# Designing an antibody against a bacterial DRTGG domain-containing protein

How can an antibody grip a surface where charged side chains lie among leucines and phenylalanines? Burying nonpolar groups is favorable, but a charge stripped of water needs a partner in return. This site on a bacterial DRTGG domain-containing protein, built mostly from helices and loops, poses both problems at once.

Target sequence: MKLSEIIDLTNAKVVAGDAEKDRELLRAFSSDLMSDVLTLDTEHILLITGLTNLQIVRTAEMADIEVVLLARNKTATPEMIELANETGLVLLETPFSIYRASGLLFQNGLDPVY

Starting antibody Fv: VH: QVQLQQSDAELVKPGASVKISCKASGYDINYILMHWVKQKPEQGLEWIGYIIINSGNTKYNEKFKGKATLTADKSSSTAYMQLNSLTSEDSAVYFCKMGLPGYWGQGTTLTVSS VL: DIVMTQSQKFMSTSLGNRVSVTCKASQNVYSKLAWFQQKPGQSPKTLIYSASNRASGVPDRFTGSGSGTDFTLTINNVQSEDLAEYFCQQTFDYPYTFGGGTKLEIK

The predicted pose of the binder on its target:
């Protein structure tokens, strides 16, 4: 699924990173448990989370995750935005719950990791 | 259940325009990629483009830019495809289709005849 | 454009046999590959999405395999109702192109 499609389908706002490159995301993972994210061994993952802390950006870097979608009207902190831009992470915000965002993306062909 | 109901077959003269409709029903149906596909027996299937009913945002196969115009009415959950400057090469069956996994409309046969 | 090639345009088989329909992409499409069945005079029906996932209501005798550039739709225990044309489509990059189709005949 192209990044532009993900942004549109989830009513997302881009708050960090280069979203002008319409990159392909192959799978999505939805979790607030960062220890599970670190076990992923799949490329081109969209991470969907309701957490808003610096650890999310660090975890994405360690797991080679290129795009994070913050659900539930969560707003990235200035520190998150700065680090995301430094590491090349695309950071999105959606008003949708994790479940609704995940369901809409799955319905439109974005596969789960498992 | 998701259902896609297309408008009836059309017989038109060269140079005219036609507007084919696709009405979607189902949960959260305005947040789908509504695709359009052309089928000719000797040329197979061609992807025309998509529209997201809620936003009205479109993507076109470059081959169909200027030929096809995709629009939507989110209040009725209906997508439209207008075909302009019709020639015999536009005679085909046209399908609407929701994303993957998805459902196909029943098809609309367009016959362009002098 | 990504070219999708179905090298066999026609295939003929007997009831109960196993057949394999192939589809080759001109570049890596990862697993962004779907298979459709179209019976004469009908709309296409989704069989397989994401290379290997069966759509709802599709019998277990239909299986999809492959990734990258080489994909296979396998039909085990062919039934008379499997008389149809089979198409692949990639959904990795625009335009989302289809294969030329493979017509399956049942003896």
């Amino acid at each position: 699924m192209k990044l532009s499609e993900i942004i549109d389908l989830t009513n997302a706002k881009v708050v960090a990173g280069d979203a002008e490159k319409d990159r392909e995301l192959l799978r999505a993972f939805s979790s607030d448990l960062m220890s599970d994210v670190l076990t992923l061994d799949t490329e081109h993952i969209l991470l969907i989370t309701g957490l808003t802390n610096l650890q999310i950006v660090r975890t994405a870097e360690m797991a080679d995750i290129e795009v994070v979608l913050l659900a539930r009207n969560k707003t990235a902190t200035p520190e998150m935005i700065e680090l995301a831009n430094e590491t090349g992470l695309v950071l999105l915000e959606t008003p949708f719950s994790i479940y609704r965002a995940s369901g809409l993306l799955f319905q439109n062909g974005l596969d789960p990791v498992y | 259940q998701v259902q896609l109901q297309q408008s009836d077959a059309e017989l038109v003269k060269p140079g005219a325009s036609v507007k084919i409709s696709c009405k979607a029903s189902g949960y959260d149906i305005n947040y789908i990629l509504m695709h359009w596909v052309k089928q000719k027996p000797e040329q197979g299937l061609e992807w025309i483009g998509y529209i997201i009913i809620n936003s009205g945002n479109t993507k076109y196969n470059e081959k169909f830019k200027g030929k096809a115009t995709l629009t939507a009415d989110k209040s009725s959950s209906t997508a439209y495809m207008q075909l302009n400057s019709l020639t015999s090469e536009d005679s085909a069956v046209y399908f609407c289709k929701m994303g993957l996994p998805g459902y196909w409309g029943q098809g609309t046969t367009l016959t362009v005849s002098s | 454009d990504i070219v999708m090639t179905q090298s066999q345009k026609f295939m003929s088989t007997s009831l109960g046999n196993r057949v394999s329909v192939t589809c080759k992409a001109s570049q890596n499409v990862y697993s962004k590959l779907a298979w459709f069945q179209q019976k004469p005079g009908q709309s296409p029906k989704t069989l397989i999405y994401s290379a290997s996932n069966r759509a709802s209501g599709v019998p277990d005798r239909f299986t999809g395999s492959g990734s990258g550039t080489d994909f296979t739709l396998t039909i085990n225990n062919v039934q008379s109702e499997d008389l149809a044309e089979y198409f692949c489509q990639q959904t990795f990059d625009y335009p989302y192109t289809f294969g030329g189709g493979t017509k399956l005949e049942i003896k």

H: and L: mark the antibody's heavy and light chains, and residues without a prefix belong to the target. Numbering runs sequentially along each chain. All structures and binding outcomes here are computational predictions, untested by experiment. Each variant is compared with the parent sequence, the best design at that point.

## 1. Two tyrosines and an aspartate

H:Y27 grazes Q107, H:Y50 hydrogen-bonds to and lies against E5, and L:D93 forms a salt bridge with K2. What follows from H:Y27->T, H:Y50->F and L:D93->T?

The variant ranks lower. Neither threonine holds a contact, and H:F50 rests on E5 without a hydroxyl to bond with. L:Y96 also releases E5. A new L:K32 salt bridge with D111 apparently cannot offset these polar losses.

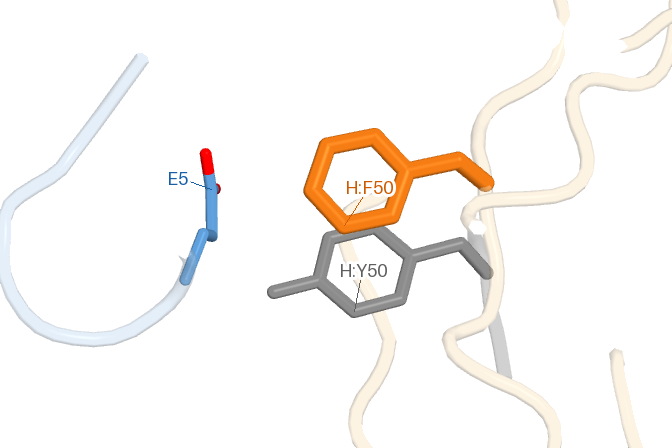
H:Y50->F beside E5, with the old side chain gray, the new one orange and target residues blue. Here and below, any dashes link polar atoms that lie close in one sampled model; the text goes by what most predictions agree on, which may be fewer bonds.

## 2. CDR-H3 and CDR-L2

H:L100 brushes the stretch from F106 to G109, H:P101 has no lasting contact, and L:S50 hydrogen-bonds to D111. How do H:L100->S, H:P101->T and L:S50->K fare?

They rank far lower, and no reliable complex is predicted. Lysine might seem to suit D111, but it is much longer than serine, and H:S100 gives up nonpolar surface. Either could be responsible.

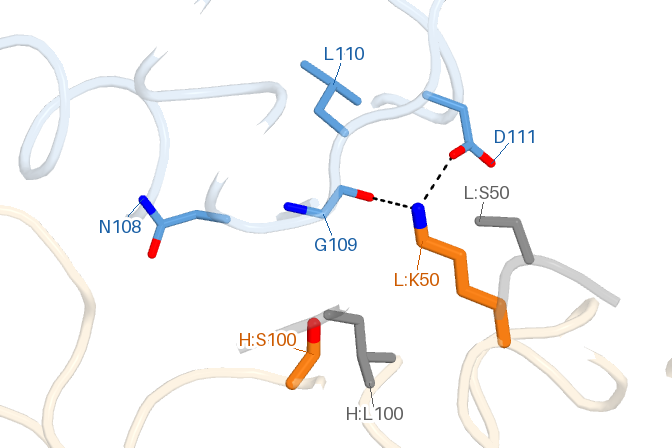
H:L100->S and L:S50->K with N108, G109, L110 and D111.

## 3. Lysines near D8

H:D28 pairs with R100 and touches L104, H:I52 rests on D8 and L9, and H:N57 hydrogen-bonds to D8. What do H:D28->Y, H:I52->K and H:N57->K do?

The ranking falls steeply, and the binding mode becomes uncertain. Although D8 is acidic, two lysines probably replace its close-fitting partners poorly, and tyrosine cannot form the R100 salt bridge.

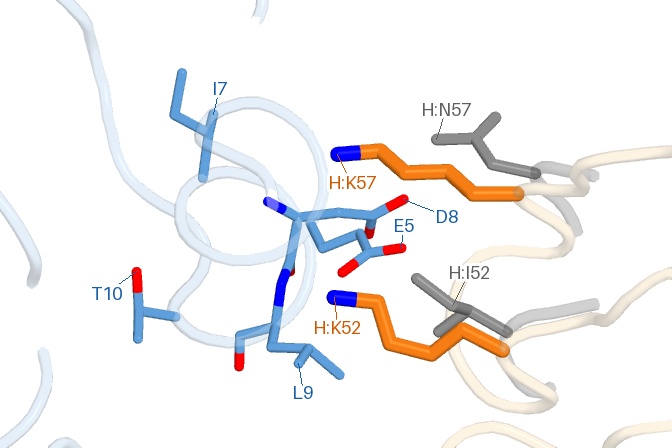
H:I52->K and H:N57->K laid onto the parent's pose, near E5, D8 and L9.

## 4. Two aromatic residues

H:Y31 sits against F96 and L104, with a backbone hydrogen bond to N108. L:F92 covers E24 and L26. Where do H:Y31->F and L:F92->L leave the design?

It ranks about level, so the parent stays. H:F31 keeps those contacts and adds L9, while L:L92 touches only E24 and L:Y96 loses its bond to E5. The tyrosine hydroxyl seems dispensable, though gains and losses may cancel.

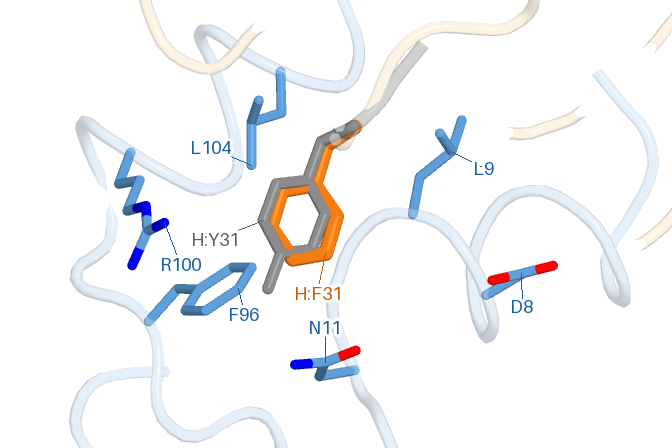
H:Y31->F among L9, N11, F96, R100 and L104.

## 5. One position in each of three loops

H:Y31 lies on F96 and L104, H:L100 skims F106 through G109, and L:S31 just reaches R27. What comes of H:Y31->F, H:L100->I and L:S31->E?

This variant ranks higher and becomes the parent sequence. H:F31 adds L9 and N11, H:I100 meets G109 and makes a backbone-to-backbone hydrogen bond with Q107, and L:E31 forms a salt bridge with R27. Turning two glancing contacts into defined ones plausibly helps, but no substitution is isolated.

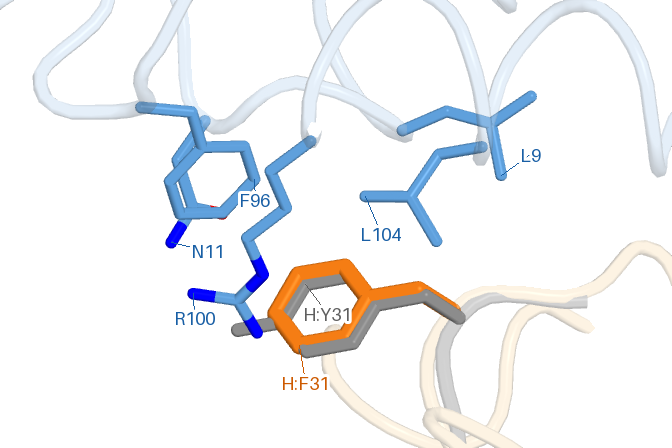
H:Y31->F with L9, N11, F96, R100 and L104.

## 6. An aspartate, a serine and a framework tyrosine

H:D28 contacts R100 and L104, H:S55 hydrogen-bonds to D8, and framework residue L:Y49 grazes F106. What is the effect of H:D28->M, H:S55->T and L:Y49->I?

The result ranks much lower. Methionine lies against R100 and L104 but cannot pair charges. H:T55 loses D8 despite keeping a hydroxyl, and L:I49 makes no stable contact. H:F31 also loses its backbone bond to N108. Nonpolar contact seems a poor trade for these polar links.

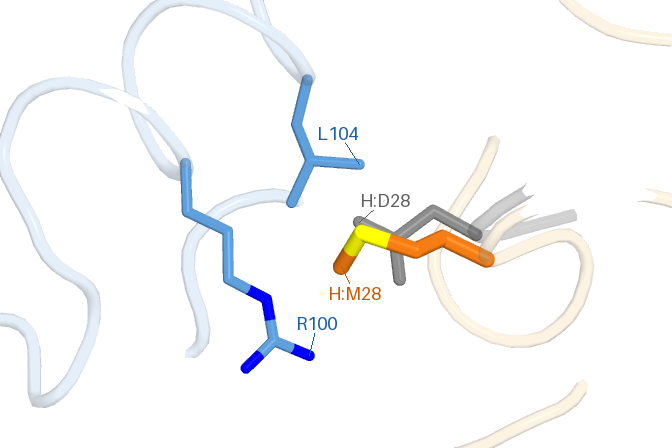
H:D28->M beside R100 and L104.

## 7. CDR-H1 and CDR-L1

H:F31 nestles among L9, N11, F96 and L104, while L:Y30 rests on L26. How does the design respond to H:F31->E and L:Y30->L?

It drops far below the parent, with no trustworthy pose. Putting a carboxylate in a largely nonpolar patch is a likely cause, though losing the ring on L26 may contribute.

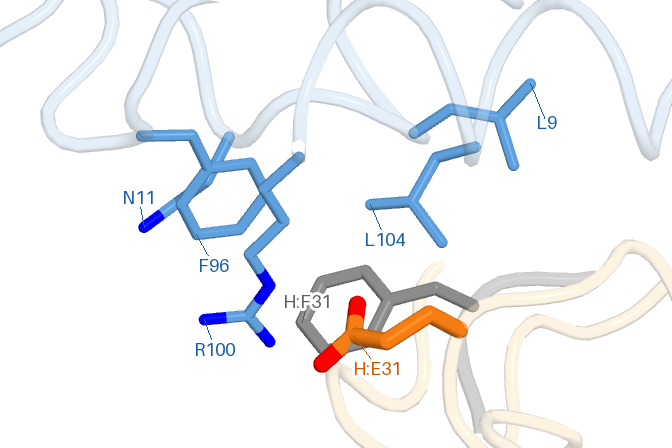
H:F31->E near L9, N11, F96, R100 and L104.

## 8. Three nonpolar contacts

H:L33 touches E5 and bonds to N108 through its backbone, H:I52 lies on D8 and L9, and L:F92 covers E24 and L26. What happens with H:L33->Y, H:I52->L and L:F92->L?

The variant ranks higher, and all three substitutions carry forward. H:Y33 keeps the old contacts, adds packing with L9 and N108, and hydrogen-bonds to D8. H:L52 keeps its partners, while L:L92 retains only E24. The H:D28 contact with L104 and the H:M98 contact with Q107 disappear. Tyrosine, serving both nonpolar and acidic neighbors, is the likeliest contributor, but it is not tested alone.

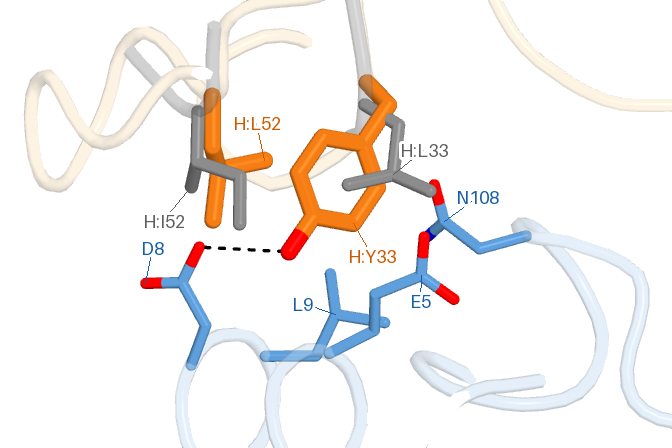
H:L33->Y and H:I52->L with E5, D8, L9 and N108.

## 9. Two leucines

H:L52 rests on D8 and L9, and L:L92 on E24. How do H:L52->R and L:L92->A compare with the parent?

They rank far lower, and the model finds no convincing placement. As with lysine in variant 3, a long cation at H:52 may fit badly against L9 despite the nearby acid. Alanine also removes most of the side chain that meets E24.

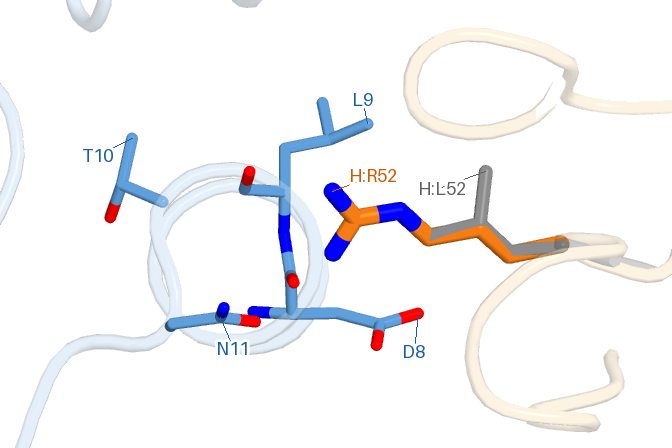
H:L52->R laid onto the parent's pose, beside D8, L9, T10 and N11.

## 10. Two acids and a serine

H:D28 pairs with R100, H:S55 bonds to D8, and L:E31 pairs with R27. What results from H:D28->Y, H:S55->L and L:E31->D?

The design ranks lower. H:Y28 merely grazes Q107, and H:L55 touches D8 without bonding. L:D31 keeps R27 but sits near the like-charged D111. H:Y33 also loses its bond to D8, and H:F31 leaves F96. Fewer polar partners and some repulsion probably add up.

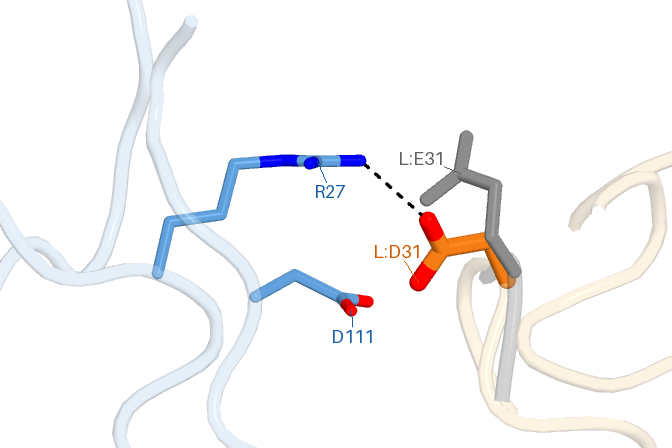
L:E31->D with R27 and D111.

## 11. The partners of D8

H:Y33, H:S55 and H:N57 each hydrogen-bond to D8, and H:Y33 also contacts E5, L9 and N108. What do H:Y33->K, H:S55->F and H:N57->Y bring?

They rank far lower, with no dependable bound structure. All three partners of D8 change together, and two rings may crowd a space that suits small polar groups.

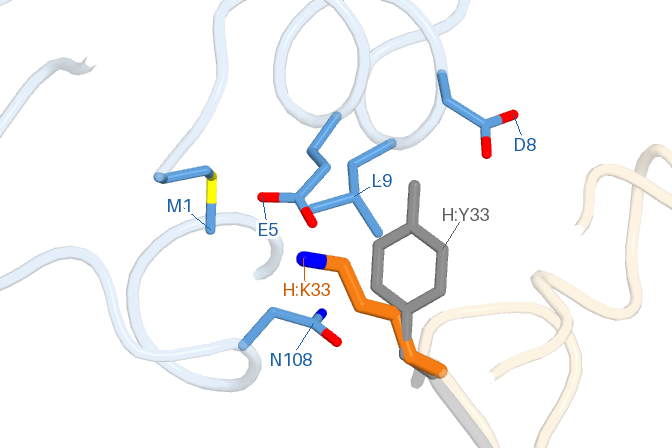
H:Y33->K laid onto the parent's pose, near E5, D8, L9 and N108.

## 12. Beside the contact residues

Neither H:I29 nor H:P101 holds a steady contact with the target. What is the outcome of H:I29->V and H:P101->E?

The pair ranks higher and gives the new parent sequence. Neither new residue engages the target steadily, but neighboring H:I100 now lies against F106 and N108. Replacing proline may let CDR-H3 settle differently, though the contacts do not establish the cause.

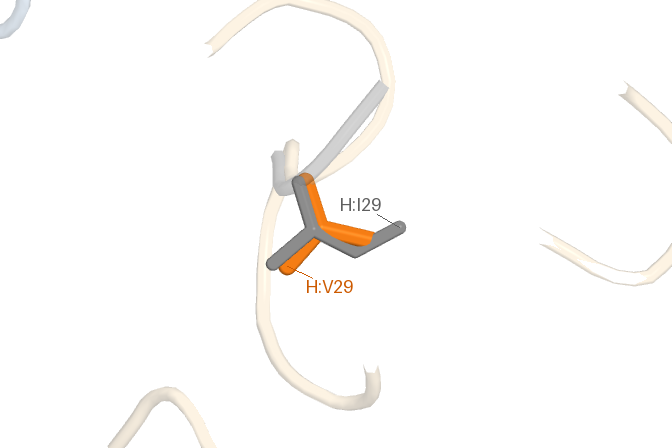
H:I29->V, with no target residue close enough to be drawn.

## 13. Across the heavy-chain loops

H:F31 lies on F96 and L104, H:S55 bonds to D8, and H:I100 contacts F106 and N108 while bonding to the Q107 backbone. Where do H:F31->L, H:S55->Y and H:I100->N place the design?

It ranks lower. H:L31 loses F96, H:Y55 only skims D8 and N11, and H:Y33 loses its D8 bond. H:N100 keeps the backbone bond but trades F106 and N108 for contact with Q107. Thinner nonpolar packing and fewer bonds to D8 are plausible causes.

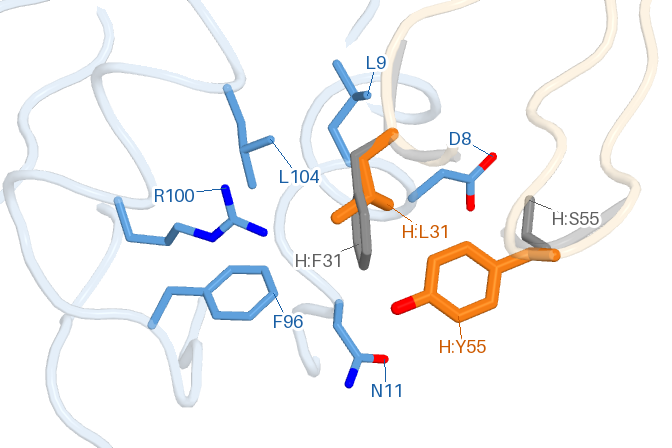
H:F31->L and H:S55->Y with D8, L9, N11, F96 and L104.

## 14. Facing R100 and E24

H:D28 forms a salt bridge with R100, and L:L92 rests on E24. What follows from H:D28->G and L:L92->K?

This variant ranks lower, although L:Y96 regains its bond to E5. Glycine loses R100, and lysine touches E24 without forming a salt bridge. One charge pair is lost and none gained, which may explain the drop.

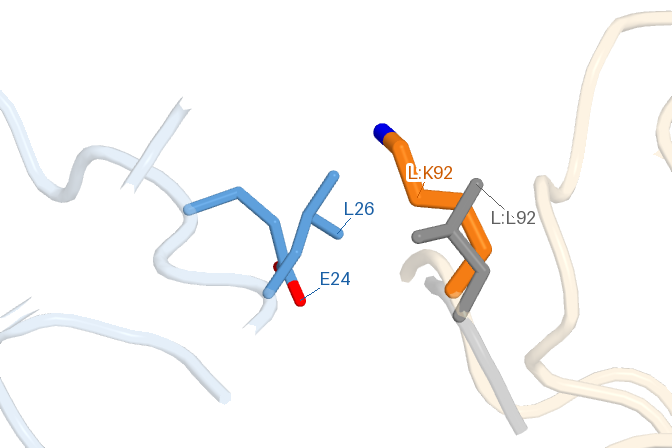
L:L92->K beside E24 and L26.

## 15. Side-chain size

H:Y33 spans E5, D8, L9 and N108, H:L52 lies on D8 and L9, and H:I100 contacts F106, Q107 and N108. How do H:Y33->N, H:L52->F and H:I100->V perform?

They rank much lower. H:N33 bonds to E5 and keeps the backbone link to N108, but loses D8 and the ring's packing. H:V100 touches only G109, and H:F31 leaves F96. Since H:F52 keeps its partners, the two smaller residues are the likelier culprits.

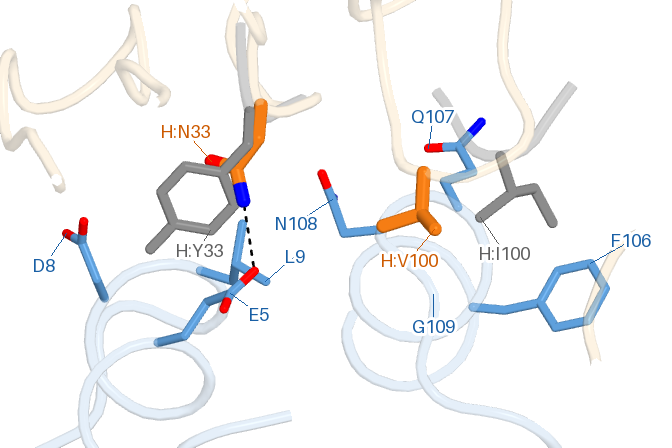
H:Y33->N and H:I100->V with E5, D8, L9 and F106 through G109.

## 16. CDR-H2 at E5 and D8

H:Y50 hydrogen-bonds to E5 and H:N57 to D8, each also resting against its partner. What do H:Y50->W and H:N57->D change?

The ranking falls sharply. Tryptophan only brushes E5 and D8, while H:D57 places a negative charge beside D8. H:I100 also loses F106 and N108. Both acids lose a hydrogen-bond donor, and repulsion probably adds to the cost.

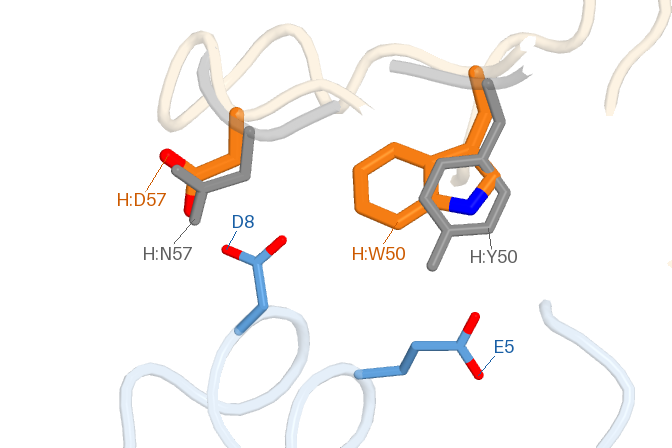
H:N57->D and H:Y50->W with E5 and D8.

## 17. Three small polar residues

H:S55 bonds to D8, L:S50 bonds to D111, and L:D93 pairs with K2. What comes of H:S55->F, L:S50->G and L:D93->P?

The variant ranks far lower. H:F55 touches D8 without bonding, L:G50 hardly reaches D111, and L:P93 loses K2. H:Y33 loses its D8 bond too. New packing on L104, F106 and Q107 apparently cannot replace these polar interactions.

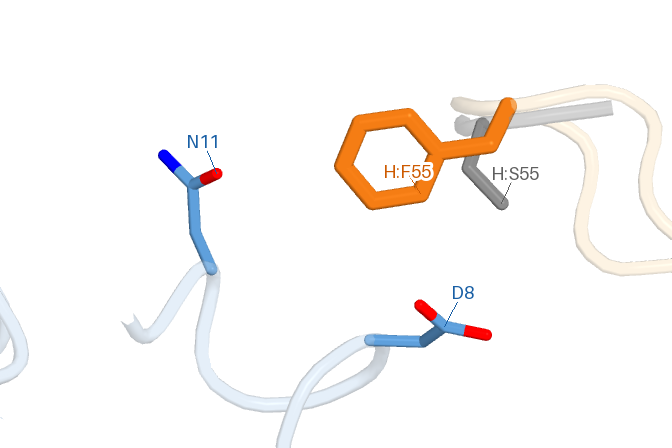
H:S55->F near D8 and N11.

## 18. An acid and a ring in CDR-H1

H:D28 pairs with R100, while H:Y33 bonds to D8 and contacts E5, L9 and N108. What happens with H:D28->E and H:Y33->W?

The design ranks far lower. Glutamate keeps the salt bridge, and tryptophan packs broadly but no longer bonds to D8. L:Y94 loses its bond to E5, and L:E31 sits close to D111. The bulkier ring may disturb the network around the acids, though the longer glutamate cannot be ruled out.

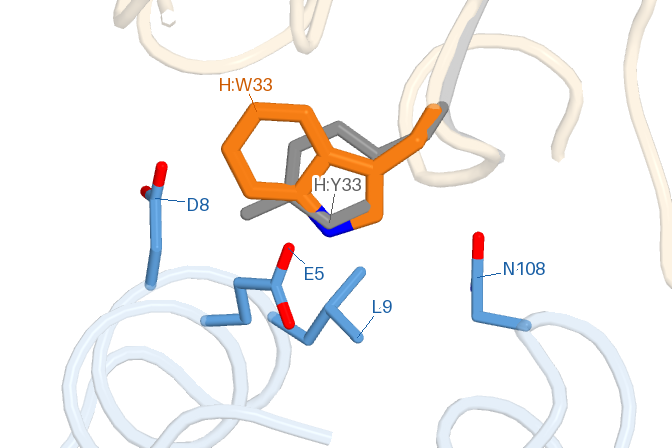
H:Y33->W with E5, D8, L9 and N108.

## What this target wants from a binder

Variant 12 is the best design overall, ranking far higher than the start with a confidently predicted interface. It carries H:I29->V, H:Y31->F, H:L33->Y, H:I52->L, H:L100->I, H:P101->E, L:S31->E and L:F92->L.

Final sequence: VH: QVQLQQSDAELVKPGASVKISCKASGYDVNFIYMHWVKQKPEQGLEWIGYILINSGNTKYNEKFKGKATLTADKSSSTAYMQLNSLTSEDSAVYFCKMGIEGYWGQGTTLTVSS VL: DIVMTQSQKFMSTSLGNRVSVTCKASQNVYEKLAWFQQKPGQSPKTLIYSASNRASGVPDRFTGSGSGTDFTLTINNVQSEDLAEYFCQQTLDYPYTFGGGTKLEIK

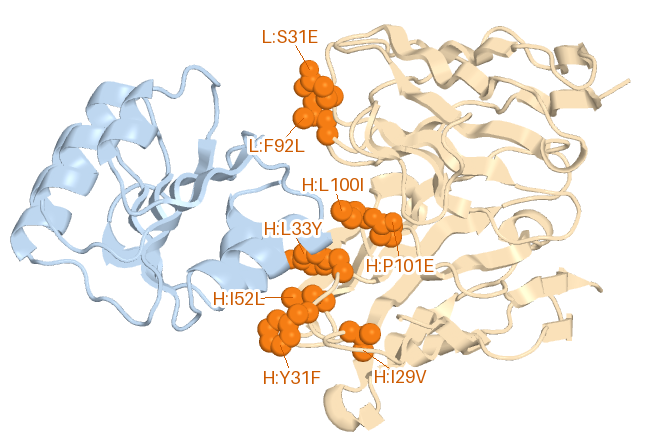
The whole final complex, with the target pale blue, the binder pale orange and side chains that differ from the start as orange spheres.

The predictions favor neutral hydrogen-bond donors around the target's helical acids: H:Y50 and L:Y94 for E5, and H:Y33, H:S55 and H:N57 for D8. Nonpolar contact comes from an aromatic ring at H:31 against F96 and L104, the H:Y33 ring and an aliphatic H:52 against L9, and isoleucine at H:100 against F106 and N108. Backbone bonds to Q107 and N108 accompany this packing.

The favored design also pairs charges: H:D28 with R100, L:E31 with R27, L:D93 with K2 and L:K32 with D111. L:S50 gives D111 another partner, while L:Y30 covers L26 and L:L92 meets E24.

Because every variant changes several residues, the cautions are inferences. The predictions disfavor charge at H:31 or H:52, an acid facing D8, larger residues at H:55, tryptophan in place of H:Y33 or H:Y50, and giving up a salt bridge or hydrogen bond for packing alone.